# Worked problems on a nanobody against a Knr4/Smi1-like domain

The target is a Knr4/Smi1-like domain-containing protein from Bacillales; the sequence shown may be one domain of it. The binder is a nanobody, a single-domain antibody. Every structure here is a computer model, and every effect on binding is a calculated estimate, not a laboratory measurement.

Target sequence: MDFTKLNIHEKNDNAEELEILEVEKEMGGKLPALYKMILRRMNGFLLDEGVSLYGTEDICERNSTWEVSIYAQGYIAIGDDSGGTVLLMVFEENATTVIGVDAGDMDPLNGVTIAFDIAEWIEKGCQMTY

Starting design: DVQLVESGGGSVQAGGSLRLSCAASGRSIIDLRMAWFRQAPGKEREFVVAINPALDVSSYADSVKGRFTISVDNAKDTVYLQMNSLKPEDTAVYYCAAGDGKYFRTRRRDYWGLGTQVTVSS

Computed backbone of the complex, before any changes:
Amino acid sequence: MDFTKLNIHEKNDNAEELEILEVEKEMGGKLPALYKMILRRMNGFLLDEGVSLYGTEDICERNSTWEVSIYAQGYIAIGDDSGGTVLLMVFEENATTVIGVDAGDMDPLNGVTIAFDIAEWIEKGCQMTY
Amino acid sequence: DVQLVESGGGSVQAGGSLRLSCAASGRSIIDLRMAWFRQAPGKEREFVVAINPALDVSSYADSVKGRFTISVDNAKDTVYLQMNSLKPEDTAVYYCAAGDGKYFRTRRRDYWGLGTQVTVSS
């Protein structure tokens, strides 16, 4: 996976397996495999453009704050754009698609597809569809 | 401030078993992440296993899965490593390590024991 197109403002070192297992235990499900692959290389980041991907130390609190289990059942928030868009994936191990939703209306049916494959989205520089 | 003291090391023939202990003091292990590492002569220190006692989750290195089991006794603030089906390749100094609960960086193992020698002969 190629991270060279990201304009990284801040990032964390790679996630350890224990940290990933802690998240899955606390959230009661398996994280998307492609998202875990990213975490094992870079455990969350913030881009200069304001797009962030949550790491293992943030994702549980962020999903609690957004109330994802209530407003977007069956989904997990894996990031946001610092501007009112929350980035969701289906909370399933085989999920690949990134969906953007308005923080004020988080129903996934009202969202837009940001990318069909999160790994490809990363390689293309985390371009947002506005 | 956490102090970690390993014990239970020794010599055993291949196929044998040993049980290592790590006694922690200064803080309760329920507030920590606990781990075992090992270092063979001339090699880099190698991860063996880690546990979060509060969540009861653990993660093993592939080389020890199915042979080693980590467990905890919270009342004694002690972590155990049961090592079964030992191989000569398991010969190393085994270190207990811990990280604290205030955490939002990748810094993991703030506290280390002095290690205990495990020797497995063929």

Residues are numbered sequentially along each chain, not by an antibody scheme. The site centres on a target helix carrying E17, L18, E19, L21, E22, K25 and E26, with the loop residues D13 to E16 and E57 to D58 beside it. It is strongly acidic, with a small greasy patch at L18 and L21.

In the starting design, the binder's R33 (CDR1) forms a salt bridge with E22. From CDR2, N52, L55 and V57 gather around E22, and S59 meets E17. From CDR3, F104 rests on E57 and R109 pairs with E16. Each candidate below changes the working design, the best found so far.

## R33→H

What happens when R33, in CDR1, becomes histidine? The arginine lies against the target's L18 and forms a salt bridge with E22.

Result: The substitution is predicted to diminish binding severely, and the working design stays. The model finds no reliable placement, so there are no new contacts to read. Histidine is smaller and mostly uncharged at neutral pH, so it probably answers E22 less well.

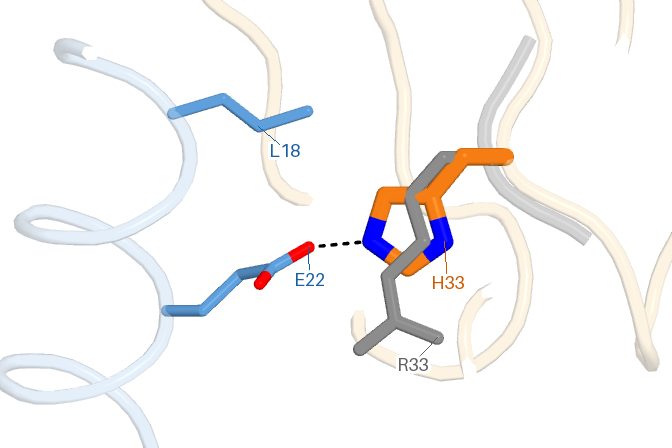
Close-up of R33→H, old side chain gray, new one orange, and target residues L18 and E22 blue. Only one of the repeated predictions is pictured each time, with dashes for its possible hydrogen bonds; the text goes by what most predictions agree on, which may be fewer bonds.

## R33→S

How does serine fare at the same position, where R33 serves both L18 and E22?

Result: This is a far poorer predicted binder, again without a dependable pose, and it is set aside. Serine is short and uncharged, so it likely gives up both the reach and the charge that suit E22.

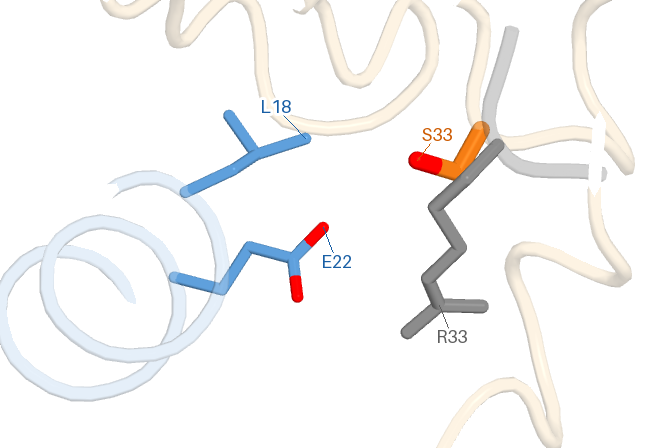
Close-up of R33→S, with target residues L18 and E22 drawn.

## R108→H

R108, in CDR3, has no lasting contact with the target. What does histidine change there?

Result: Almost nothing; predicted binding is about level, and the working design is kept. H108 makes no steady contact either, although nearby T106 gains a hydrogen bond to E16. A residue that touches little probably has little to lose.

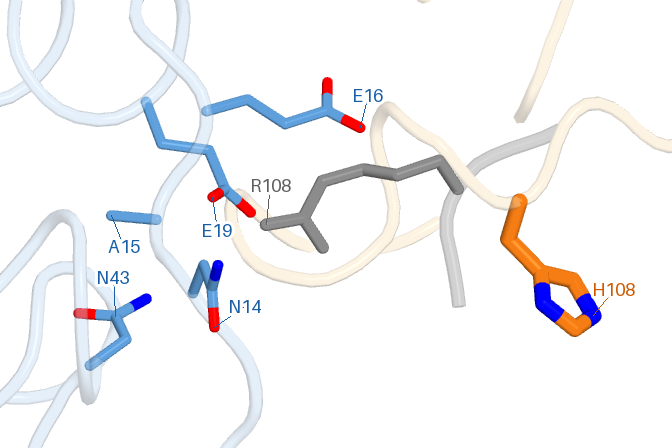
Close-up of R108→H, with target residues N14, A15, E16, E19 and N43 drawn.

## A50→Y + R108→H

Now R108→H is joined by A50→Y in CDR2. A50 only grazes the target's L18, and R108 holds nothing steadily. What does the pair do?

Result: The pair is expected to hurt binding badly, and the pose is lost. The working design does not change. Since R108→H alone is nearly neutral, A50→Y is the likelier cause, perhaps because tyrosine is much bulkier than alanine.

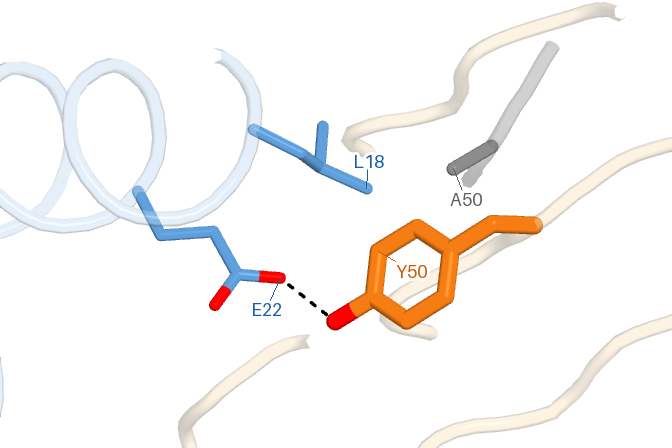
Close-up of A50→Y, with target residues L18 and E22 drawn.

## A50→D + N52→E + R105→K

Three substitutions arrive together. A50 skims L18, N52 hydrogen-bonds to E22 and lies against it, and R105 lightly touches E57. How does the candidate compare?

Result: The modelled interaction gets much weaker, with no believable pose, so nothing is carried forward. Two new acids near an acidic helix probably add repulsion, but the three changes cannot be separated.

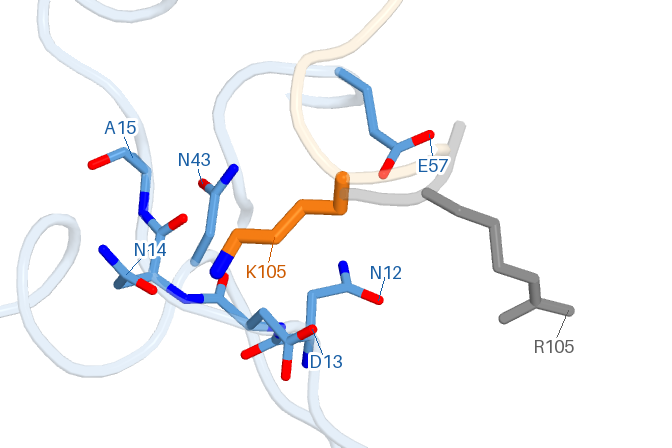
Close-up of R105→K, the variant laid onto the earlier design's pose, with target residues N12, D13, N14, A15, N43 and E57 drawn.

## I51→L + S58→G + F104→W

I51 and S58, both in CDR2, make only slight contact, I51 with L18 and S58 with L18 and L21. F104, in CDR3, rests on E57. What follows from changing all three?

Result: A large predicted loss, and the working design remains. The model cannot place this candidate with confidence. Tryptophan is aromatic like phenylalanine but larger, which may matter, yet no single substitution can be blamed.

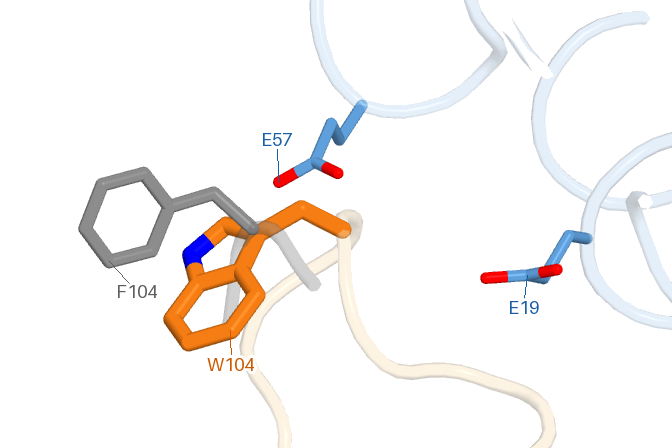
Close-up of F104→W, the variant laid onto the earlier design's pose, with target residues E19 and E57 drawn.

## S59→N

S59, in CDR2, sits against the target's E17. Does asparagine do the same job?

Result: Not according to the model, which expects binding to suffer heavily and offers no trustworthy pose. The serine stays. Asparagine is also polar, so its larger size is the likelier problem.

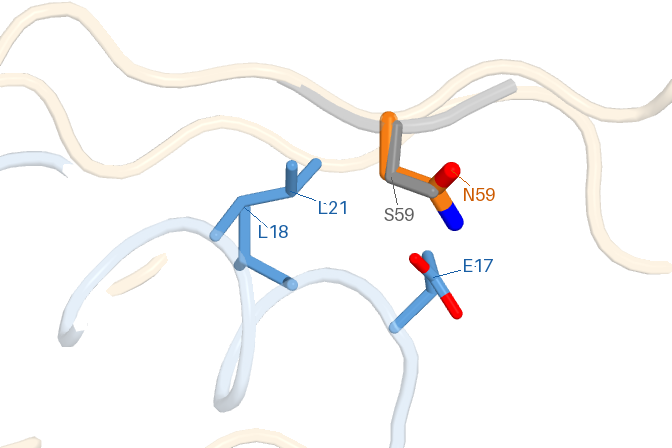
Close-up of S59→N, with target residues E17, L18 and L21 drawn.

## A50→S + T106→V

A50 makes faint contact with L18, while T106, in CDR3, has no steady partner. What do serine and valine bring?

Result: A far poorer predicted binder, its pose unresolved; the working design holds. Both changes are small, and the contacts do not explain so large a drop or show which substitution causes it.

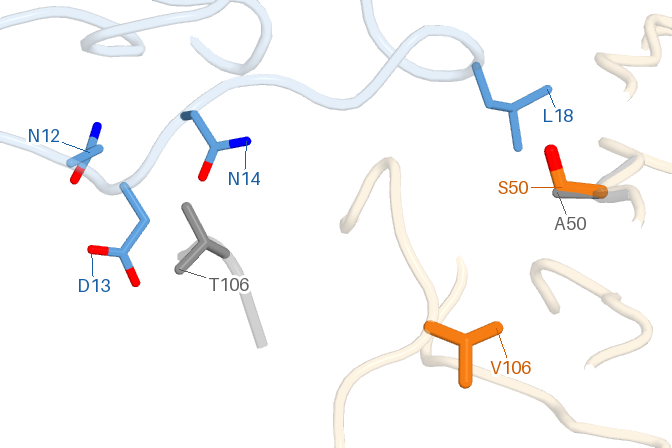
Close-up of T106→V and A50→S, the variant laid onto the earlier design's pose, with target residues N12, D13, N14 and L18 drawn.

## S58→L

S58 just reaches the target's L18 and L21. Can a leucine do better beside two leucines?

Result: The substitution is predicted to weaken binding greatly, with no settled pose, and is dropped. Greasy chemistry alone would seem to fit here, so leucine's extra bulk is the more likely fault.

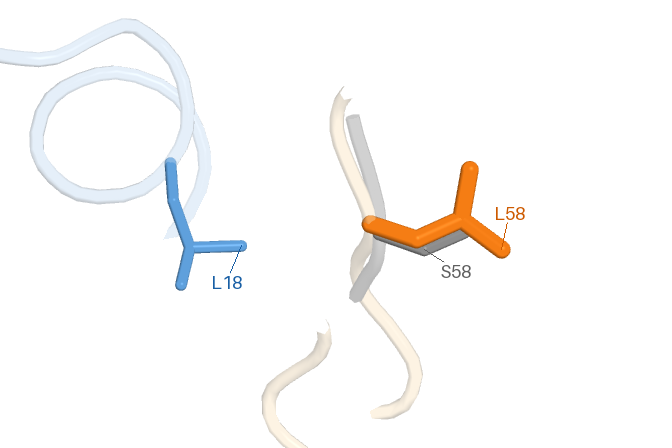
Close-up of S58→L, with target residue L18 drawn.

## S59→Q

What if S59, which rests on E17, becomes glutamine, one carbon longer than asparagine?

Result: Another large predicted loss without a usable pose, leaving the working design as it was. Glutamine is polar but bigger than serine, so this again suggests that space is short near E17.

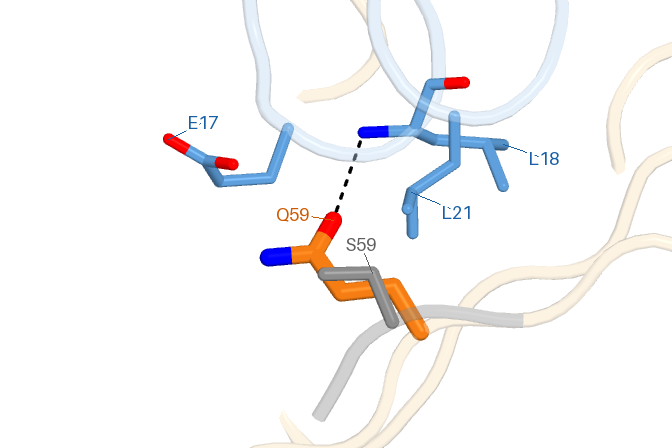
Close-up of S59→Q, with target residues E17, L18 and L21 drawn.

## N52→K

N52 hydrogen-bonds to E22 and lies against it. Does a positively charged lysine suit that glutamate better?

Result: The modelled interaction becomes far weaker, and no firm pose emerges. N52 is retained. Opposite charge is evidently not enough here; lysine's greater length may disturb a place that asparagine fits.

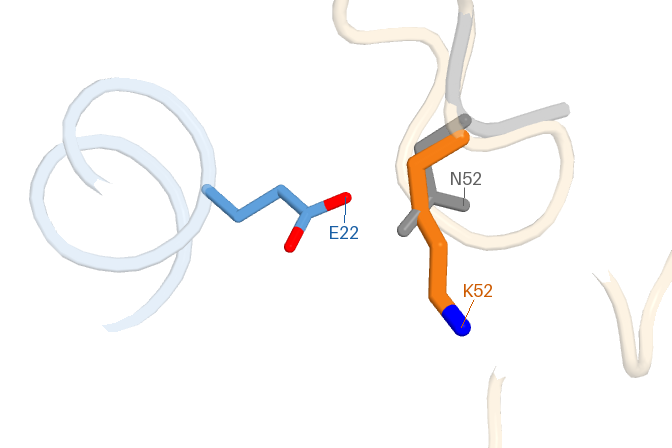
Close-up of N52→K, with target residue E22 drawn.

## Y103→R

Y103, in CDR3, makes glancing contact with the target's E57. What does arginine do in its place?

Result: This is predicted to boost binding, a plain gain, and R103 joins the working design. It lies against E57 and forms a salt bridge with it, while R109 loses its salt bridge with E16. Arginine's positive charge likely suits E57 better than neutral tyrosine.

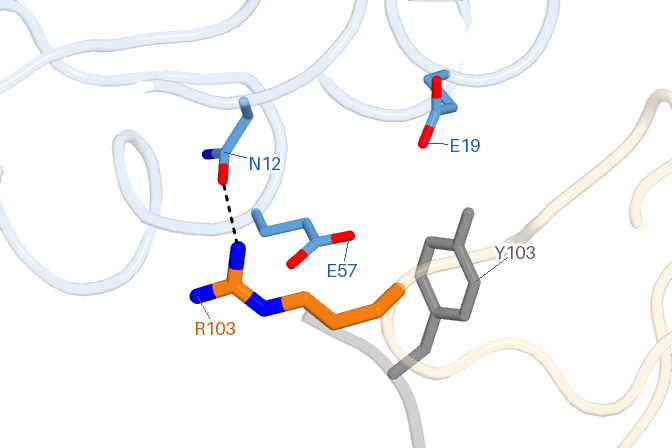
Close-up of Y103→R, with target residues N12, E19 and E57 drawn.

## A54→R + T106→R + D110→E

A54 (CDR2) and D110 (CDR3) have no steady target contact. T106 now lies against E16, and its backbone hydrogen-bonds to it. What does this triple substitution do?

Result: A better predicted binder, by a clear margin, so all three changes are carried forward. None of the new side chains makes a steady contact, and T106's contacts with E16 disappear. The contacts therefore do not explain the gain; added positive charge near an acidic site may contribute.

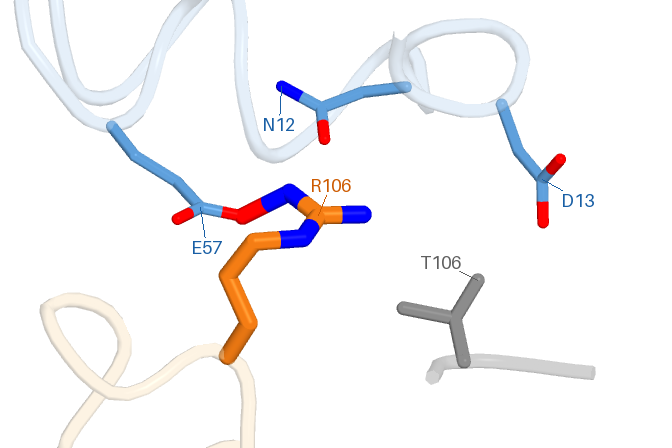
Close-up of T106→R, the old binder laid onto the new pose, with target residues N12, D13 and E57 drawn.

## A50→W + R103→H

A50 still barely meets L18, and R103 now forms a salt bridge with E19. What happens when both change?

Result: The candidate is expected to bind far worse, its pose uncertain, and the working design stands. Losing arginine's firm charge beside E19 and adding tryptophan's bulk could each hurt; the pair does not say which does.

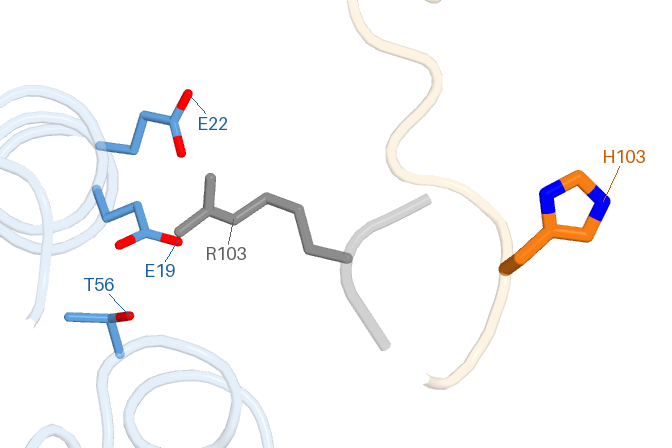
Close-up of R103→H, the variant laid onto the earlier design's pose, with target residues E19, E22 and T56 drawn.

## I30→L

I30, in CDR1, has no steady target contact. Does leucine matter there?

Result: Hardly; predicted binding is essentially unchanged, and isoleucine is kept. L30 makes no steady contact either, and the two side chains are alike in size and greasiness.

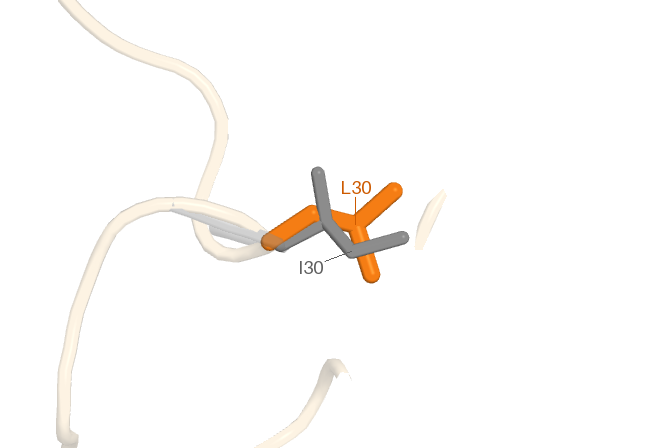
Close-up of I30→L, with no target residue close enough to be drawn.

## R107→D + R109→M

Neither R107 nor R109, both in CDR3, holds the target steadily in the working design. What comes of replacing both arginines?

Result: A large predicted gain, and both substitutions are carried forward. D107 and M109 touch nothing steadily themselves. Elsewhere, R103 gains a hydrogen bond to the backbone of D13, and F104 settles on E16 and L18, while R33 no longer lies against L18. The benefit may be indirect, through the rest of CDR3, but the two changes are not separated.

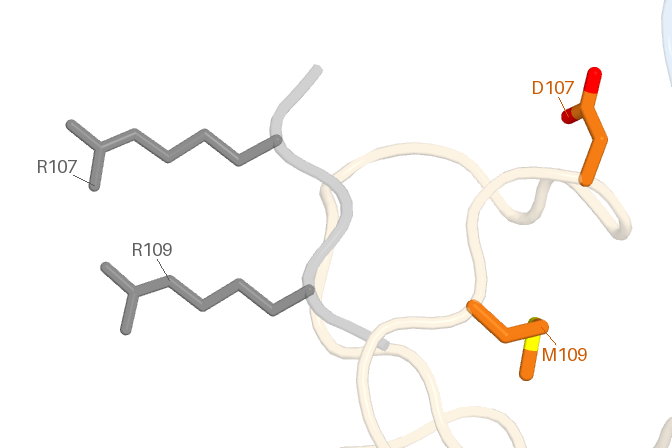
Close-up of R107→D and R109→M, the old binder laid onto the new pose, with no target residue close enough to be drawn.

## A50→I + F104→I + R108→E

A50 brushes L18, F104 rests on E16 and L18, and R108 slightly touches D13. How does the triple change fare?

Result: It is a poorer predicted binder, though it keeps a readable pose, and the working design is unchanged. I50 now rests on L18, but I104 only skims E16 and E19, and E108 has no steady contact. R105 moves its salt bridge from D13 to E16, while S59 and R106 lose their contacts with E17 and E16. Isoleucine is smaller than phenylalanine and not aromatic, which may cost contact at 104, though the loss is shared among three changes.

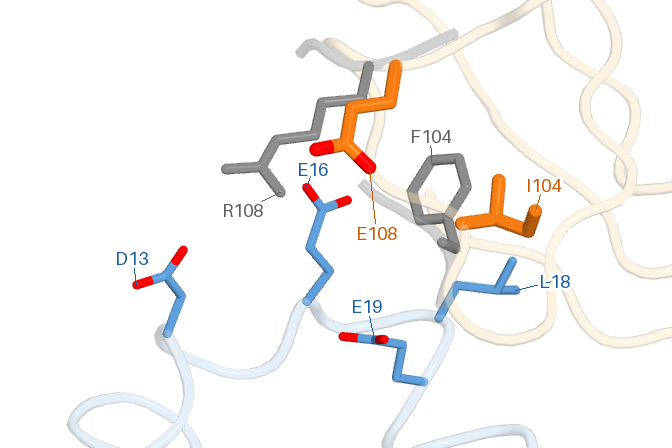
Close-up of F104→I and R108→E, with target residues D13, E16, L18 and E19 drawn.

## R33→N + R103→M

R33 forms a salt bridge with E22. R103 does so with E19, hydrogen-bonds to the backbone of D13 and N14, and lies against E19 and E57. What if both lose their charge?

Result: Binding is predicted to fall drastically, and the candidate is rejected. N33 scarcely meets E22, and M103 lies against E19 and E22 without a salt bridge. R54 gains a salt bridge with E26, but R105 loses its own with D13. Two missing positive charges probably outweigh one new pairing, though their shares are unknown.

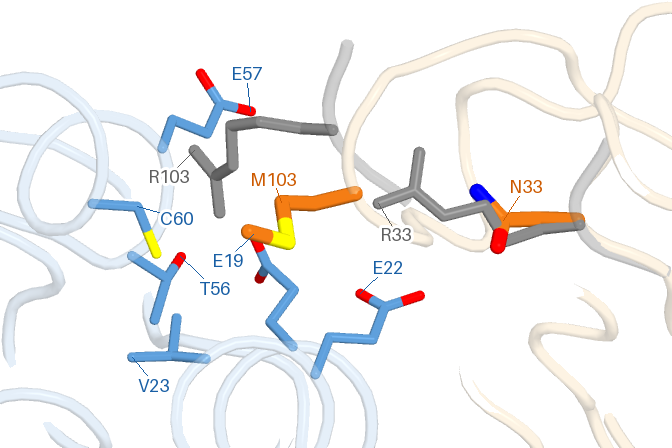
Close-up of R103→M and R33→N, the old binder laid onto the new pose, with target residues E19, E22, V23, T56, E57 and C60 drawn.

## The overall best design

The best design carries Y103→R, A54→R, T106→R, D110→E, R107→D and R109→M. It is predicted to bind far better than the start.

Final design: DVQLVESGGGSVQAGGSLRLSCAASGRSIIDLRMAWFRQAPGKEREFVVAINPRLDVSSYADSVKGRFTISVDNAKDTVYLQMNSLKPEDTAVYYCAAGDGKRFRRDRMEYWGLGTQVTVSS

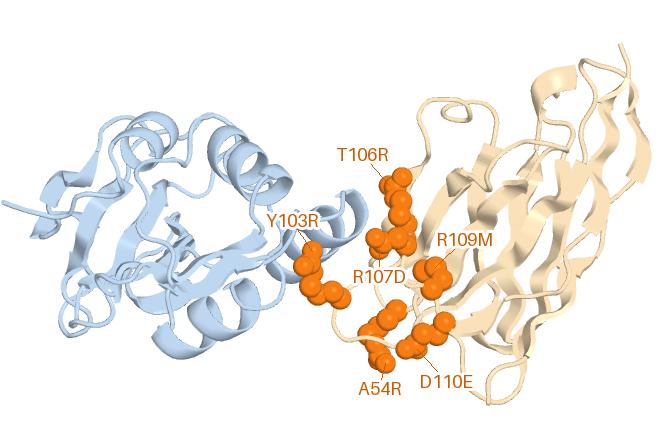
The whole final complex, target pale blue and binder pale orange, with side chains that differ from the start as orange spheres.

## What this target wants from a binder

The predictions favor well-placed positive charge against an acidic surface. Position 33 wants arginine for E22: histidine and serine each fail alone, and asparagine fails alongside another change. Position 103 also favors arginine, which helps on its own and ends up serving D13, N14, E19 and E57. In the final model, R105 pairs with D13 and R106 with E16, though neither position was tested alone.

Charge is not a universal remedy. Lysine at 52 is predicted to do great harm, and the largest single-step gain comes with the removal of two arginines, at 107 and 109, that held no steady contact.

CDR2 favors a close, modest fit. Asparagine suits position 52, and small serine suits 58 and 59, where larger side chains fail alone. Alanine at 50 looks best left in place, but its replacements were always tested in company. L55 and V57 lie along the helix near E22 and were never varied.

At 104, phenylalanine is the safer choice, since tryptophan and isoleucine both appear in losing combinations. Positions 30 and 108 tolerate at least one mild change. What the predictions advise against is losing the arginines at 33 and 103, adding bulk at 58 or 59, and replacing N52.